# A nanobody against the KH domain of ribosomal protein uS3

One isoleucine, at the end of a short target helix, is touched by both CDR2 and CDR3 of the starting nanobody. Beside it lie a basic loop and the edge of a β-sheet. The target is the type-2 KH domain of small ribosomal subunit protein uS3 from Pyrobaculum calidifontis.

Target sequence: IKEFLEYRLAKYGYIDSEILKTPLGTRIVIYAERPSRIIGRKGAIVKEVSSILANKLGVENPQIDVIDVS

Starting nanobody: QVQLVESGGGLVQAGGSLRLSCAASGRTSSIDLMGWFRRAPGKEREFVATIFRGPPVRFYTDSVKGRFTISRDHAKNTVSLQMNSLRPEDTAVYYCAADGPGSTGDIEEALDYWGQGTRVTVSA

Structure prediction before any mutation:
């Protein structure tokens, strides 16, 4: 998971991530500069990331929090 | 168009909690992003937290990480901000904001709709 996030988001201000298992799913905390770059227009980038986590990487019920460290 | 109405502000001691609520009404079908900004006395408005209607993605400014939680009610077009461990520096007028059809997706520049604000005062 972290390897994918770093690879996919590197050029969008990605700094680090934390992955926390919960009883109902997986909480993913992403630290980034200017999180609008991770959002993309109309949320295109975050929608893609969420989809890949759930559908290709098998992450159960991904919950994504992005922290603006600017 | 869209109207945003904030509620839940008030006076609280440091270390306390408040829950803000924002109800959206009108032509809300184009809203993907809703959230909270704040303006402290003598300062410029700053980003606090936003949430997407679609995928469960939340955005927070670093200074509120771990203390504030943004959530939405899928049935009511309502967004809430739970503010815990409040500090005097959290004192501000808190504004609800939402994107519209012309928004670029930039959290700070292009939100089309704004509420009137609700005052939060945190006493030392």
């Amino acid at each position: 998971i972290k390897e994918f996030l770093e690879y996919r988001l590197a050029k969008y201000g990605y700094i680090d991530s934390e992955i926390l298992k919960t009883p109902l799913g997986t909480r993913i905390v992403i630290y980034a500069e200017r999180p609008s770059r991770i959002i993309g227009r109309k949320g295109a980038i975050v929608k893609e990331v969420s989809s890949i986590l759930a559908n290709k990487l098998g992450v159960e019920n991904p919950q994504i929090d992005v922290i603006d460290v600017s | 168009q869209v109207q945003l109405v904030e509620s839940g502000g008030g006076l609280v001691q440091a270390g306390g909690s408040l829950r803000l609520s924002c109800a959206a009404s009108g032509r809300t079908s184009s809203i993907d992003l809703m959230g909270w900004f704040r303006r402290a006395p003598g300062k410029e408005r700053e980003f606090v937290a936003t949430i997407f209607r679609g995928p469960p993605v939340r955005f927070y400014t670093d200074s509120v990480k771990g203390r504030f939680t943004i959530s939405r009610d899928h049935a009511k077009n309502t967004v809430s901000l739970q503010m815990n461990s409040l500090r005097p520096e959290d004192t501000a007028v808190y504004y609800c904001a939402a994107d519209g059809p012309g928004s670029t997706g930039d959290i700070e520049e292009a939100l089309d709709y704004w509420g009137q604000g609700t005052r939060v005062t945190v006493s030392a």

All structures and outcomes here are computed, so each verdict reflects a predicted interface and no laboratory measurement. Numbering runs sequentially along each chain, without an antibody scheme.

Initially, binder residues P56, R58, Y60 and D62 form backbone hydrogen bonds with target I64, V66 and D68, while binder K65 rests against target Y31 and I67. Every swap is in the binder, and each mutant is compared with the parent sequence, the best design so far.

## CDR2 along the target strand

The first mutant combines V57→I, S103→Y and I107→T. V57 lies against target V46 and I64, I107 meets target I39, and S103 has no regular partner. The ranking is essentially unchanged. I57 keeps the same neighbors, T107 shifts to target S36, and Y103 finds no lasting contact. The swaps are not kept.

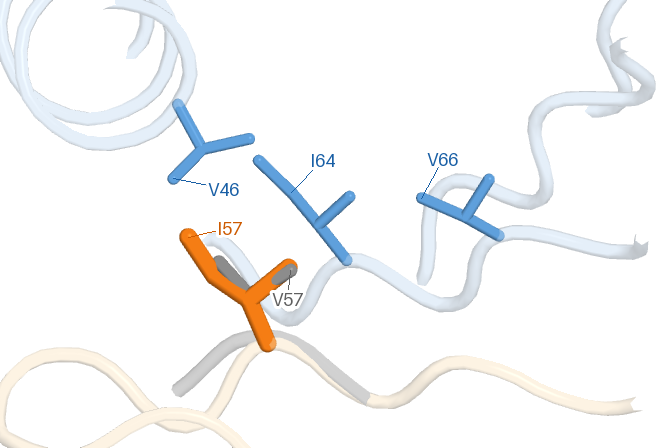
V57→I is shown with the old side chain in gray, the new one in orange, and target V46, I64 and V66 in blue. Only one of the repeated predictions is pictured each time, with dashes for its possible hydrogen bonds; only those that persist from model to model count as bonds in the text.

V57→I returns with R58→S and S103→G. Besides its backbone bonds, R58 forms a salt bridge with target D65. This mutant is predicted to bind better and becomes the parent sequence. S58 retains the backbone bonds without the bridge, I57 additionally reaches target K47, and G103 grazes target K42. Binder D32 also pairs with target K47. The backbone at 58 seems to matter more than the charge, though no single swap can take the credit.

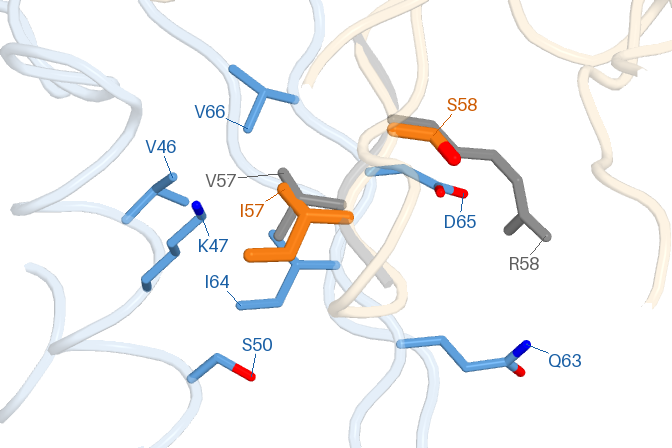
R58→S and V57→I appear with target V46, K47, S50 and the strand from Q63 to V66.

Next come P55→V and D112→A. P55 leans on target K47, while D112 makes no consistent contact. The pair comes out slightly ahead in the prediction and is carried forward. V55 still meets target K47, and A112 remains unengaged. Binder F52, I57 and F59 gain contacts with target I39, S50 and V46, respectively, so removing the proline may let CDR2 settle a little closer.

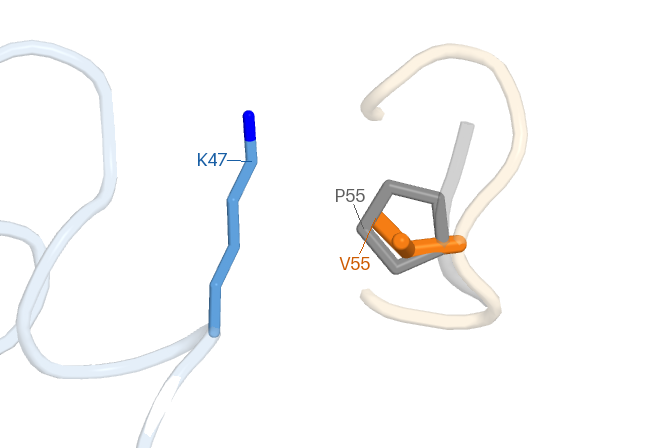
P55→V is drawn beside target K47.

## CDR3 and CDR2 around the basic loop

D99→W, G100→T and G103→M alter CDR3. D99 forms a salt bridge with target K42, the G100 backbone hydrogen-bonds to that lysine, and G103 brushes target R41 and K42. Predicted binding is far weaker, and the parent sequence stands. The nanobody can no longer be placed reliably. Lost charge pairing and reduced glycine flexibility are both plausible causes.

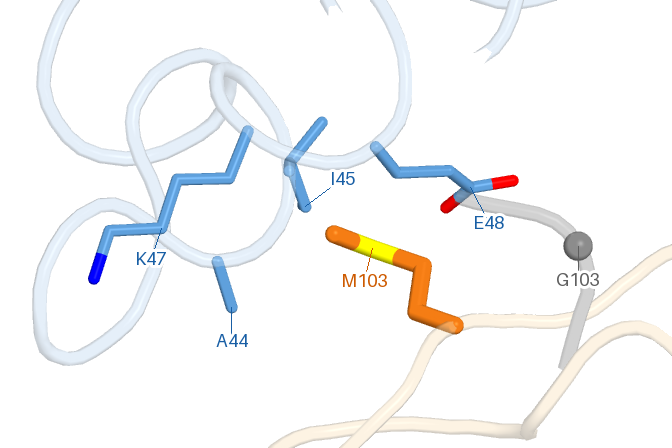
G103→M is shown near target A44, I45, K47 and E48, with the old binder laid onto the new pose.

Another mutant carries I57→Y, D99→Y and D106→S. I57 nestles among target V46, K47, S50 and I64, D99 pairs with target K42, and D106 hydrogen-bonds to target S36. It ranks far worse and is dropped. Its pose is too uncertain to interpret, although tyrosine could crowd the space at 57, and two acids facing a basic region are gone.

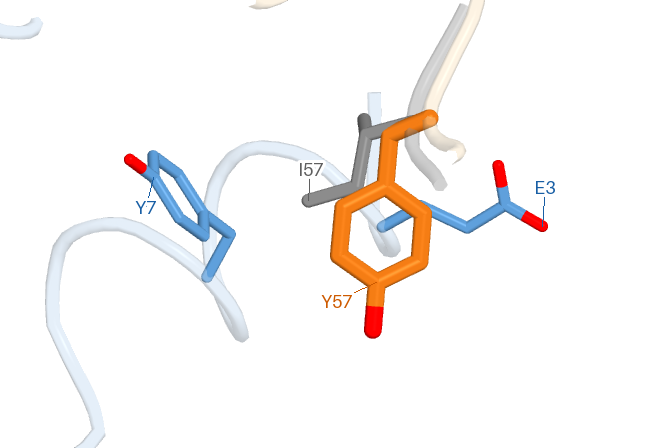
I57→Y appears with target E3 and Y7, the old binder being overlaid on the new pose.

P56→W, S58→M and D106→Q follow. P56 touches target Q63, both P56 and S58 bond to the target strand's backbone, and D106 engages target S36. The combination is predicted to destabilize the complex greatly and is discarded. The backbone bonds survive, W56 spreads onto target L24 and N61, and M58 meets target Q63. However, Q106 loses the hydrogen bond, and target K47 loses its contacts with binder D32, F52 and I57. These losses may outweigh the added packing.

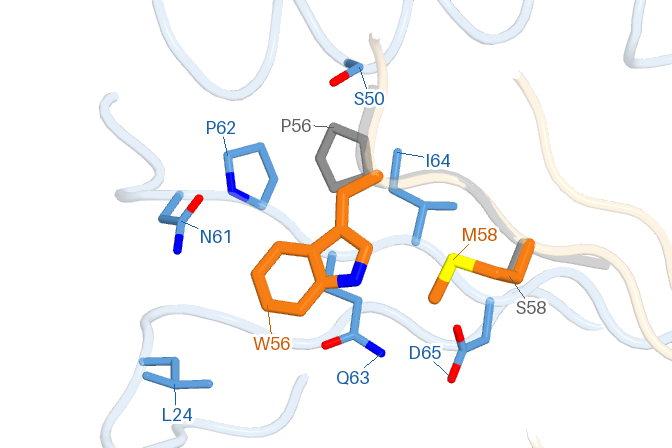
P56→W and S58→M are shown with target L24, S50 and N61 through D65.

I57→H, D99→Q and D106→H revisit the positions facing target V46 and I64, K42, and S36, respectively. The mutant falls far behind in the prediction and is set aside. No dependable pose emerges. Two different sets of replacements now suggest that at least one of these parent side chains matters, without showing which.

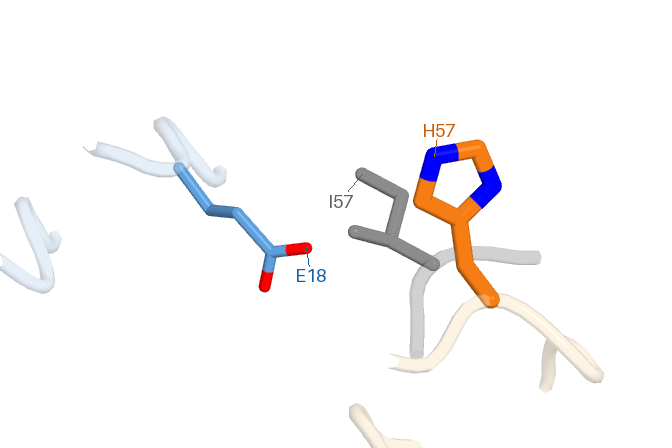
I57→H is drawn near target E18, with the old binder superimposed on the new pose.

G102→E is paired with I107→L. G102 has no persistent partner, and I107 touches target S36 and I39. Predicted binding holds level, so the parent sequence stays. E102 forms a salt bridge with target R41, L107 keeps only target I39, and binder D32 switches from target K47 to K42. A new salt bridge evidently does not guarantee a gain.

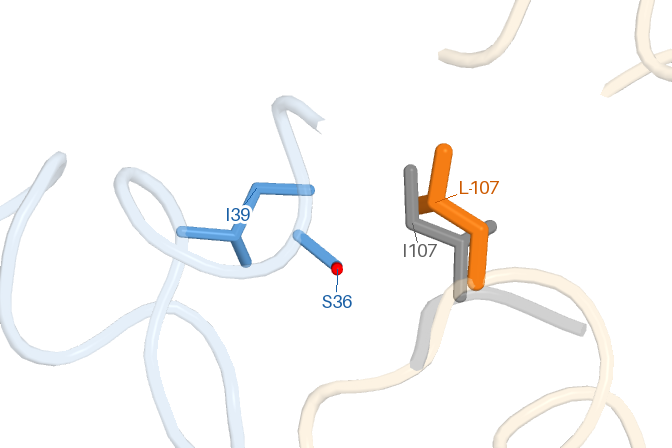
I107→L appears beside target S36 and I39.

P56→Y and G103→W introduce aromatic rings where proline touches target Q63 and glycine skims target R41 and K42. The prediction scarcely moves, and neither swap is kept. Y56 adds target N61, and W103 lies across target I39, K42 and G43. Meanwhile, the bridge from binder D99 to target K42 disappears, so new packing may simply offset lost contacts.

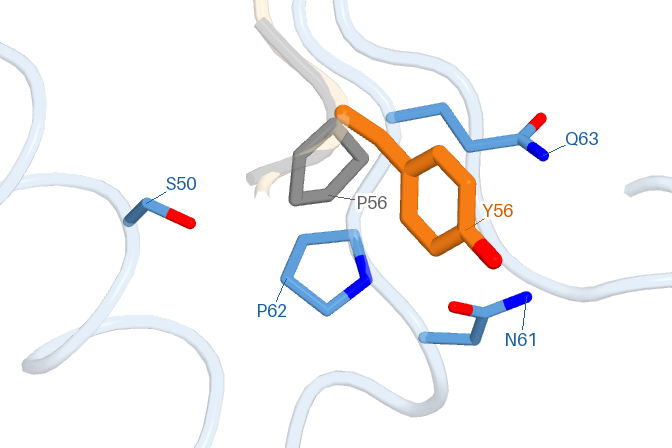
P56→Y is shown with target S50, N61, P62 and Q63.

T104→S, G105→D and I107→L come together. T104 has no stable contact, G105 only grazes target S36, and I107 rests on target S36 and I39. These swaps are predicted to stabilize the complex, and all three enter the parent sequence. Target R41 now makes a backbone hydrogen bond with S104 and a salt bridge with D105, while L107 stays on target I39. Holding the arginine by both main chain and side chain may explain the gain.

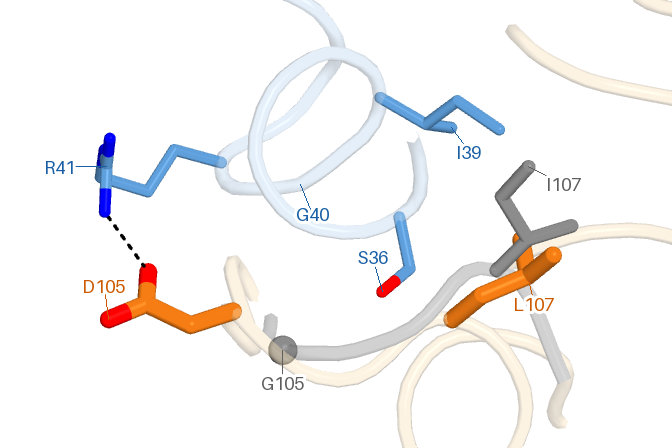
G105→D and I107→L are drawn with target S36, I39, G40 and R41.

## The basic loop and its flanking helices

The next swaps are T50→M, F52→N and G103→E. F52 covers target K42, G43 and K47, whereas T50 and G103 only just reach target I39 and R41, respectively. The mutant is predicted to bind worse and is not retained. M50 and E103 remain marginal, and N52 merely brushes the surface the ring covered. Lost aromatic packing is the likeliest cause, though it is not isolated.

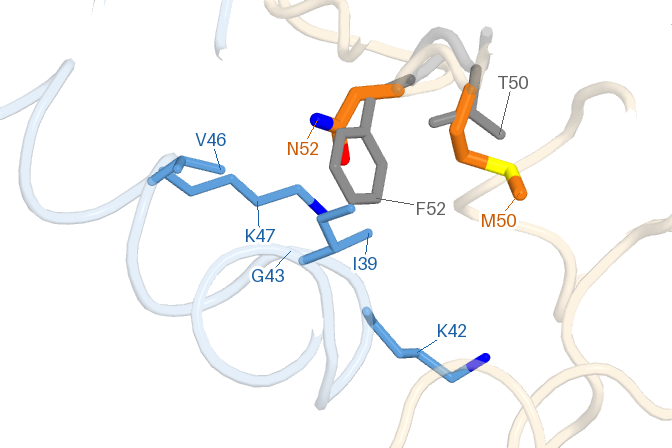
F52→N and T50→M appear with target I39, K42, G43, V46 and K47.

D105→G and L107→I restore two earlier residues, replacing the acid paired with target R41 and the leucine on target I39. Predicted binding weakens, so D105 and L107 stay. G105 makes a backbone hydrogen bond to target S36, and I107 touches target S36 and I39, but the salt bridges to target R41 and K42 are lost. Since I107→L was earlier part of a neutral mutant, D105 is probably the larger contributor.

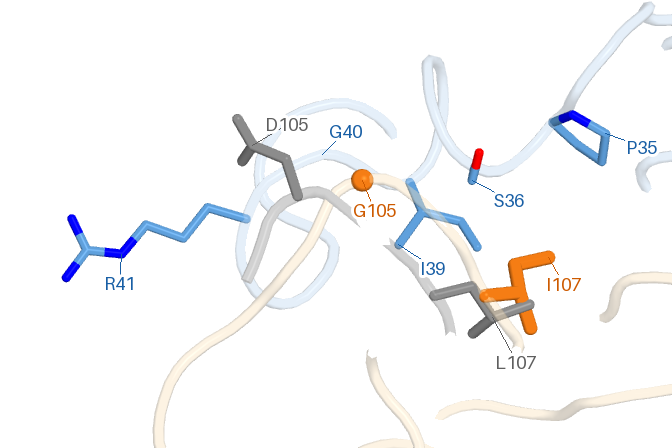
D105→G and L107→I are shown with target P35, S36, I39, G40 and R41.

T50→I, D99→Q and G102→Q change the acid paired with target K42 and two residues in glancing contact, T50 with target I39 and G102 with target K42. This mutant ranks worse and is dropped. I50 remains peripheral, neither glutamine holds a contact, and target K42 also loses binder S30 and F52. The aspartate may help position that lysine for its other partners.

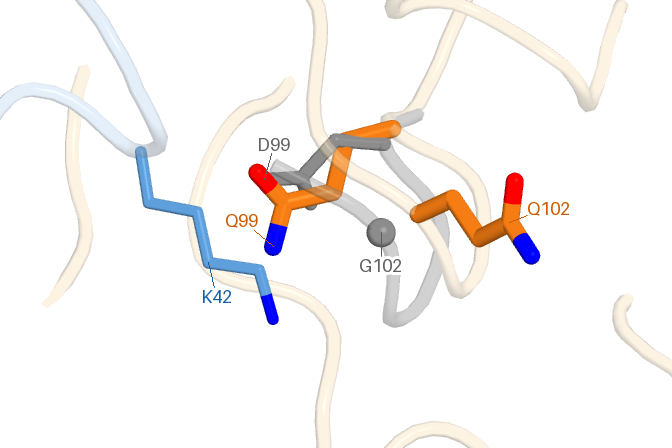
D99→Q and G102→Q are drawn around target K42.

## The hydrophobic patch and its rim

P56→F, F59→Y and D105→Q span the site. P56 meets target Q63, F59 sits among target I38, I39, V46 and V66, and D105 pairs with target R41. The mutant comes out far behind in the prediction and is discarded. Its placement is unreliable, but a hydroxyl in a nonpolar hollow and a lost salt bridge could each be costly.

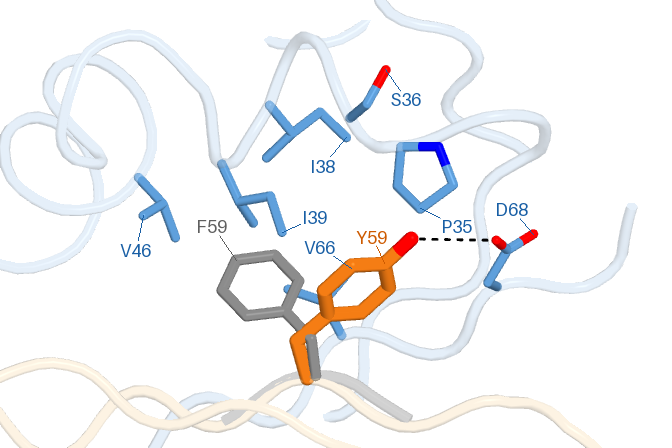
F59→Y appears among target P35, S36, I38, I39, V46, V66 and D68.

I57→P, S58→N and D105→E are tried together. I57 contacts target V46, K47 and I64, S58 bonds to the backbone of target I64 and V66, and D105 engages target R41. Predicted binding is much weaker, leaving the parent sequence in place. There is no trustworthy pose. Because E105 keeps the charge, suspicion falls mainly on proline distorting the paired strand.

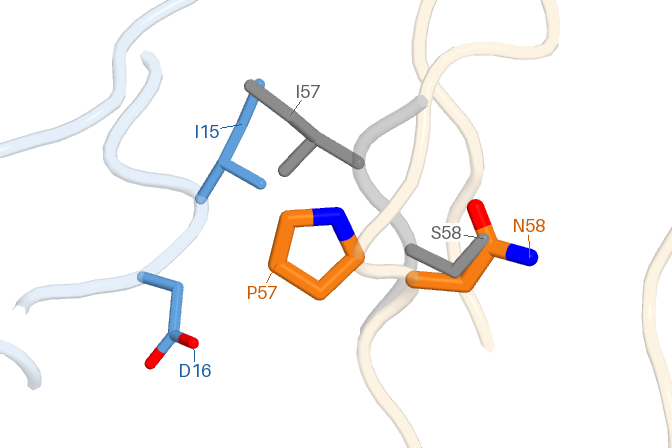
I57→P and S58→N are shown near target I15 and D16, with the old binder laid onto the new pose.

In the mutant with L107→P, E108→Y and A112→D, only the leucine has a regular partner beforehand, target I39. The set is predicted to destabilize the complex and is not kept. P107 still touches that isoleucine, and Y108 adds packing against target P35, S36 and I39. Yet binder S30 and F52 lose target K42, and binder F59 loses target I38. A reshaped CDR3 may be disturbing neighboring contacts.

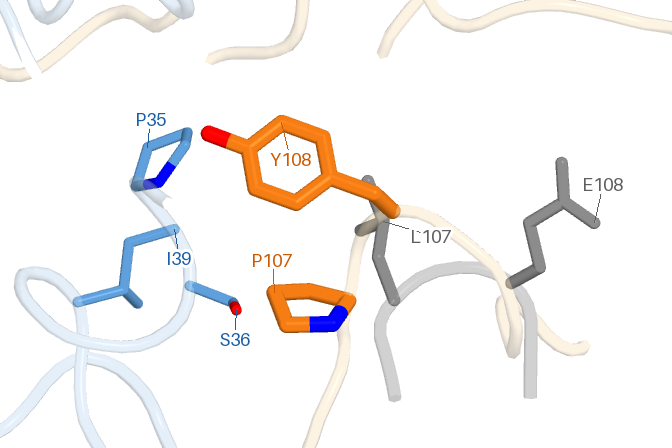
E108→Y and L107→P appear with target P35, S36 and I39, the old binder being overlaid on the new pose.

D32→W accompanies P56→Y. D32, in CDR1, forms a salt bridge with target K47, while P56 touches target Q63 and bonds to the backbone of target I64. The mutant ranks far worse and is set aside. The prediction settles on no reliable arrangement. Since Y56 was tolerated in an earlier background, trading a small acid for tryptophan at 32 is the more likely cause.

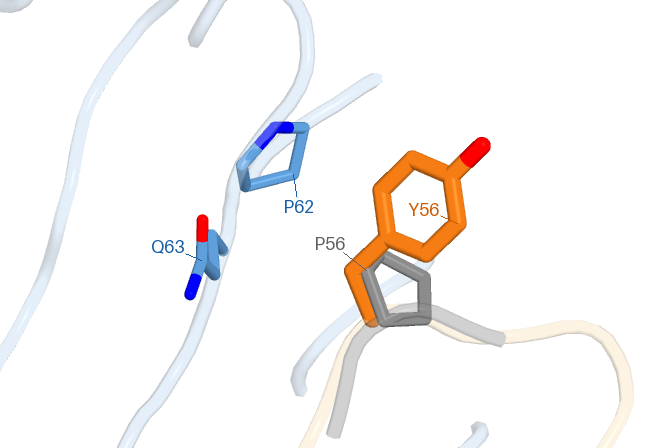
P56→Y is drawn beside target P62 and Q63.

## The whole interface

The best design carries P55→V, V57→I, R58→S, S103→G, T104→S, G105→D, I107→L and D112→A. It is predicted to bind far better than the starting nanobody, with moderate confidence in the modelled interface.

Final sequence: QVQLVESGGGLVQAGGSLRLSCAASGRTSSIDLMGWFRRAPGKEREFVATIFRGVPISFYTDSVKGRFTISRDHAKNTVSLQMNSLRPEDTAVYYCAADGPGGSDDLEEALAYWGQGTRVTVSA

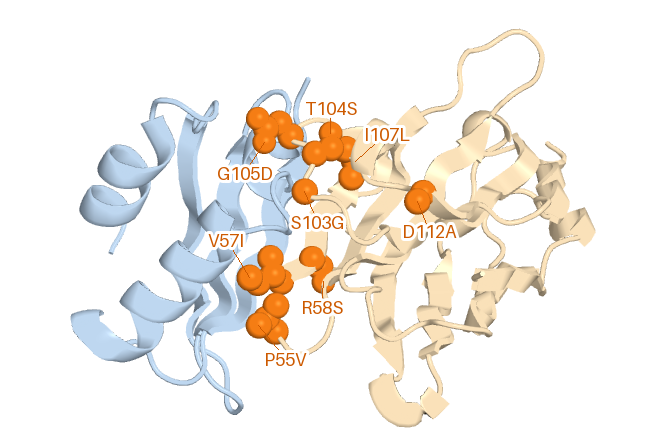
The final complex is shown with the target in pale blue, the binder in pale orange, and side chains that differ from the start as orange spheres.

The predictions favor a binder whose backbone at 56, 58, 60 and 62 pairs with the target strand from I64 to D68, with serine sufficient at 58. Alongside, they favor nonpolar side chains: isoleucine at 57 against target V46 and I64, phenylalanine at 59 in the hydrophobic hollow, phenylalanine at 52 over target G43, and leucine at 107 on target I39. Around this core, binder aspartates at 32, 99 and 105 complement target K47, K42 and R41, respectively.

Because the swaps come in groups, individual preferences remain inferences. The predictions generally disfavor mutants that replace those aspartates or D106, remove the ring at 52, add a hydroxyl at 59, or put an aromatic residue or proline at 57. Extra aromatic bulk at the rim brings no predicted gain when existing contacts are lost in exchange.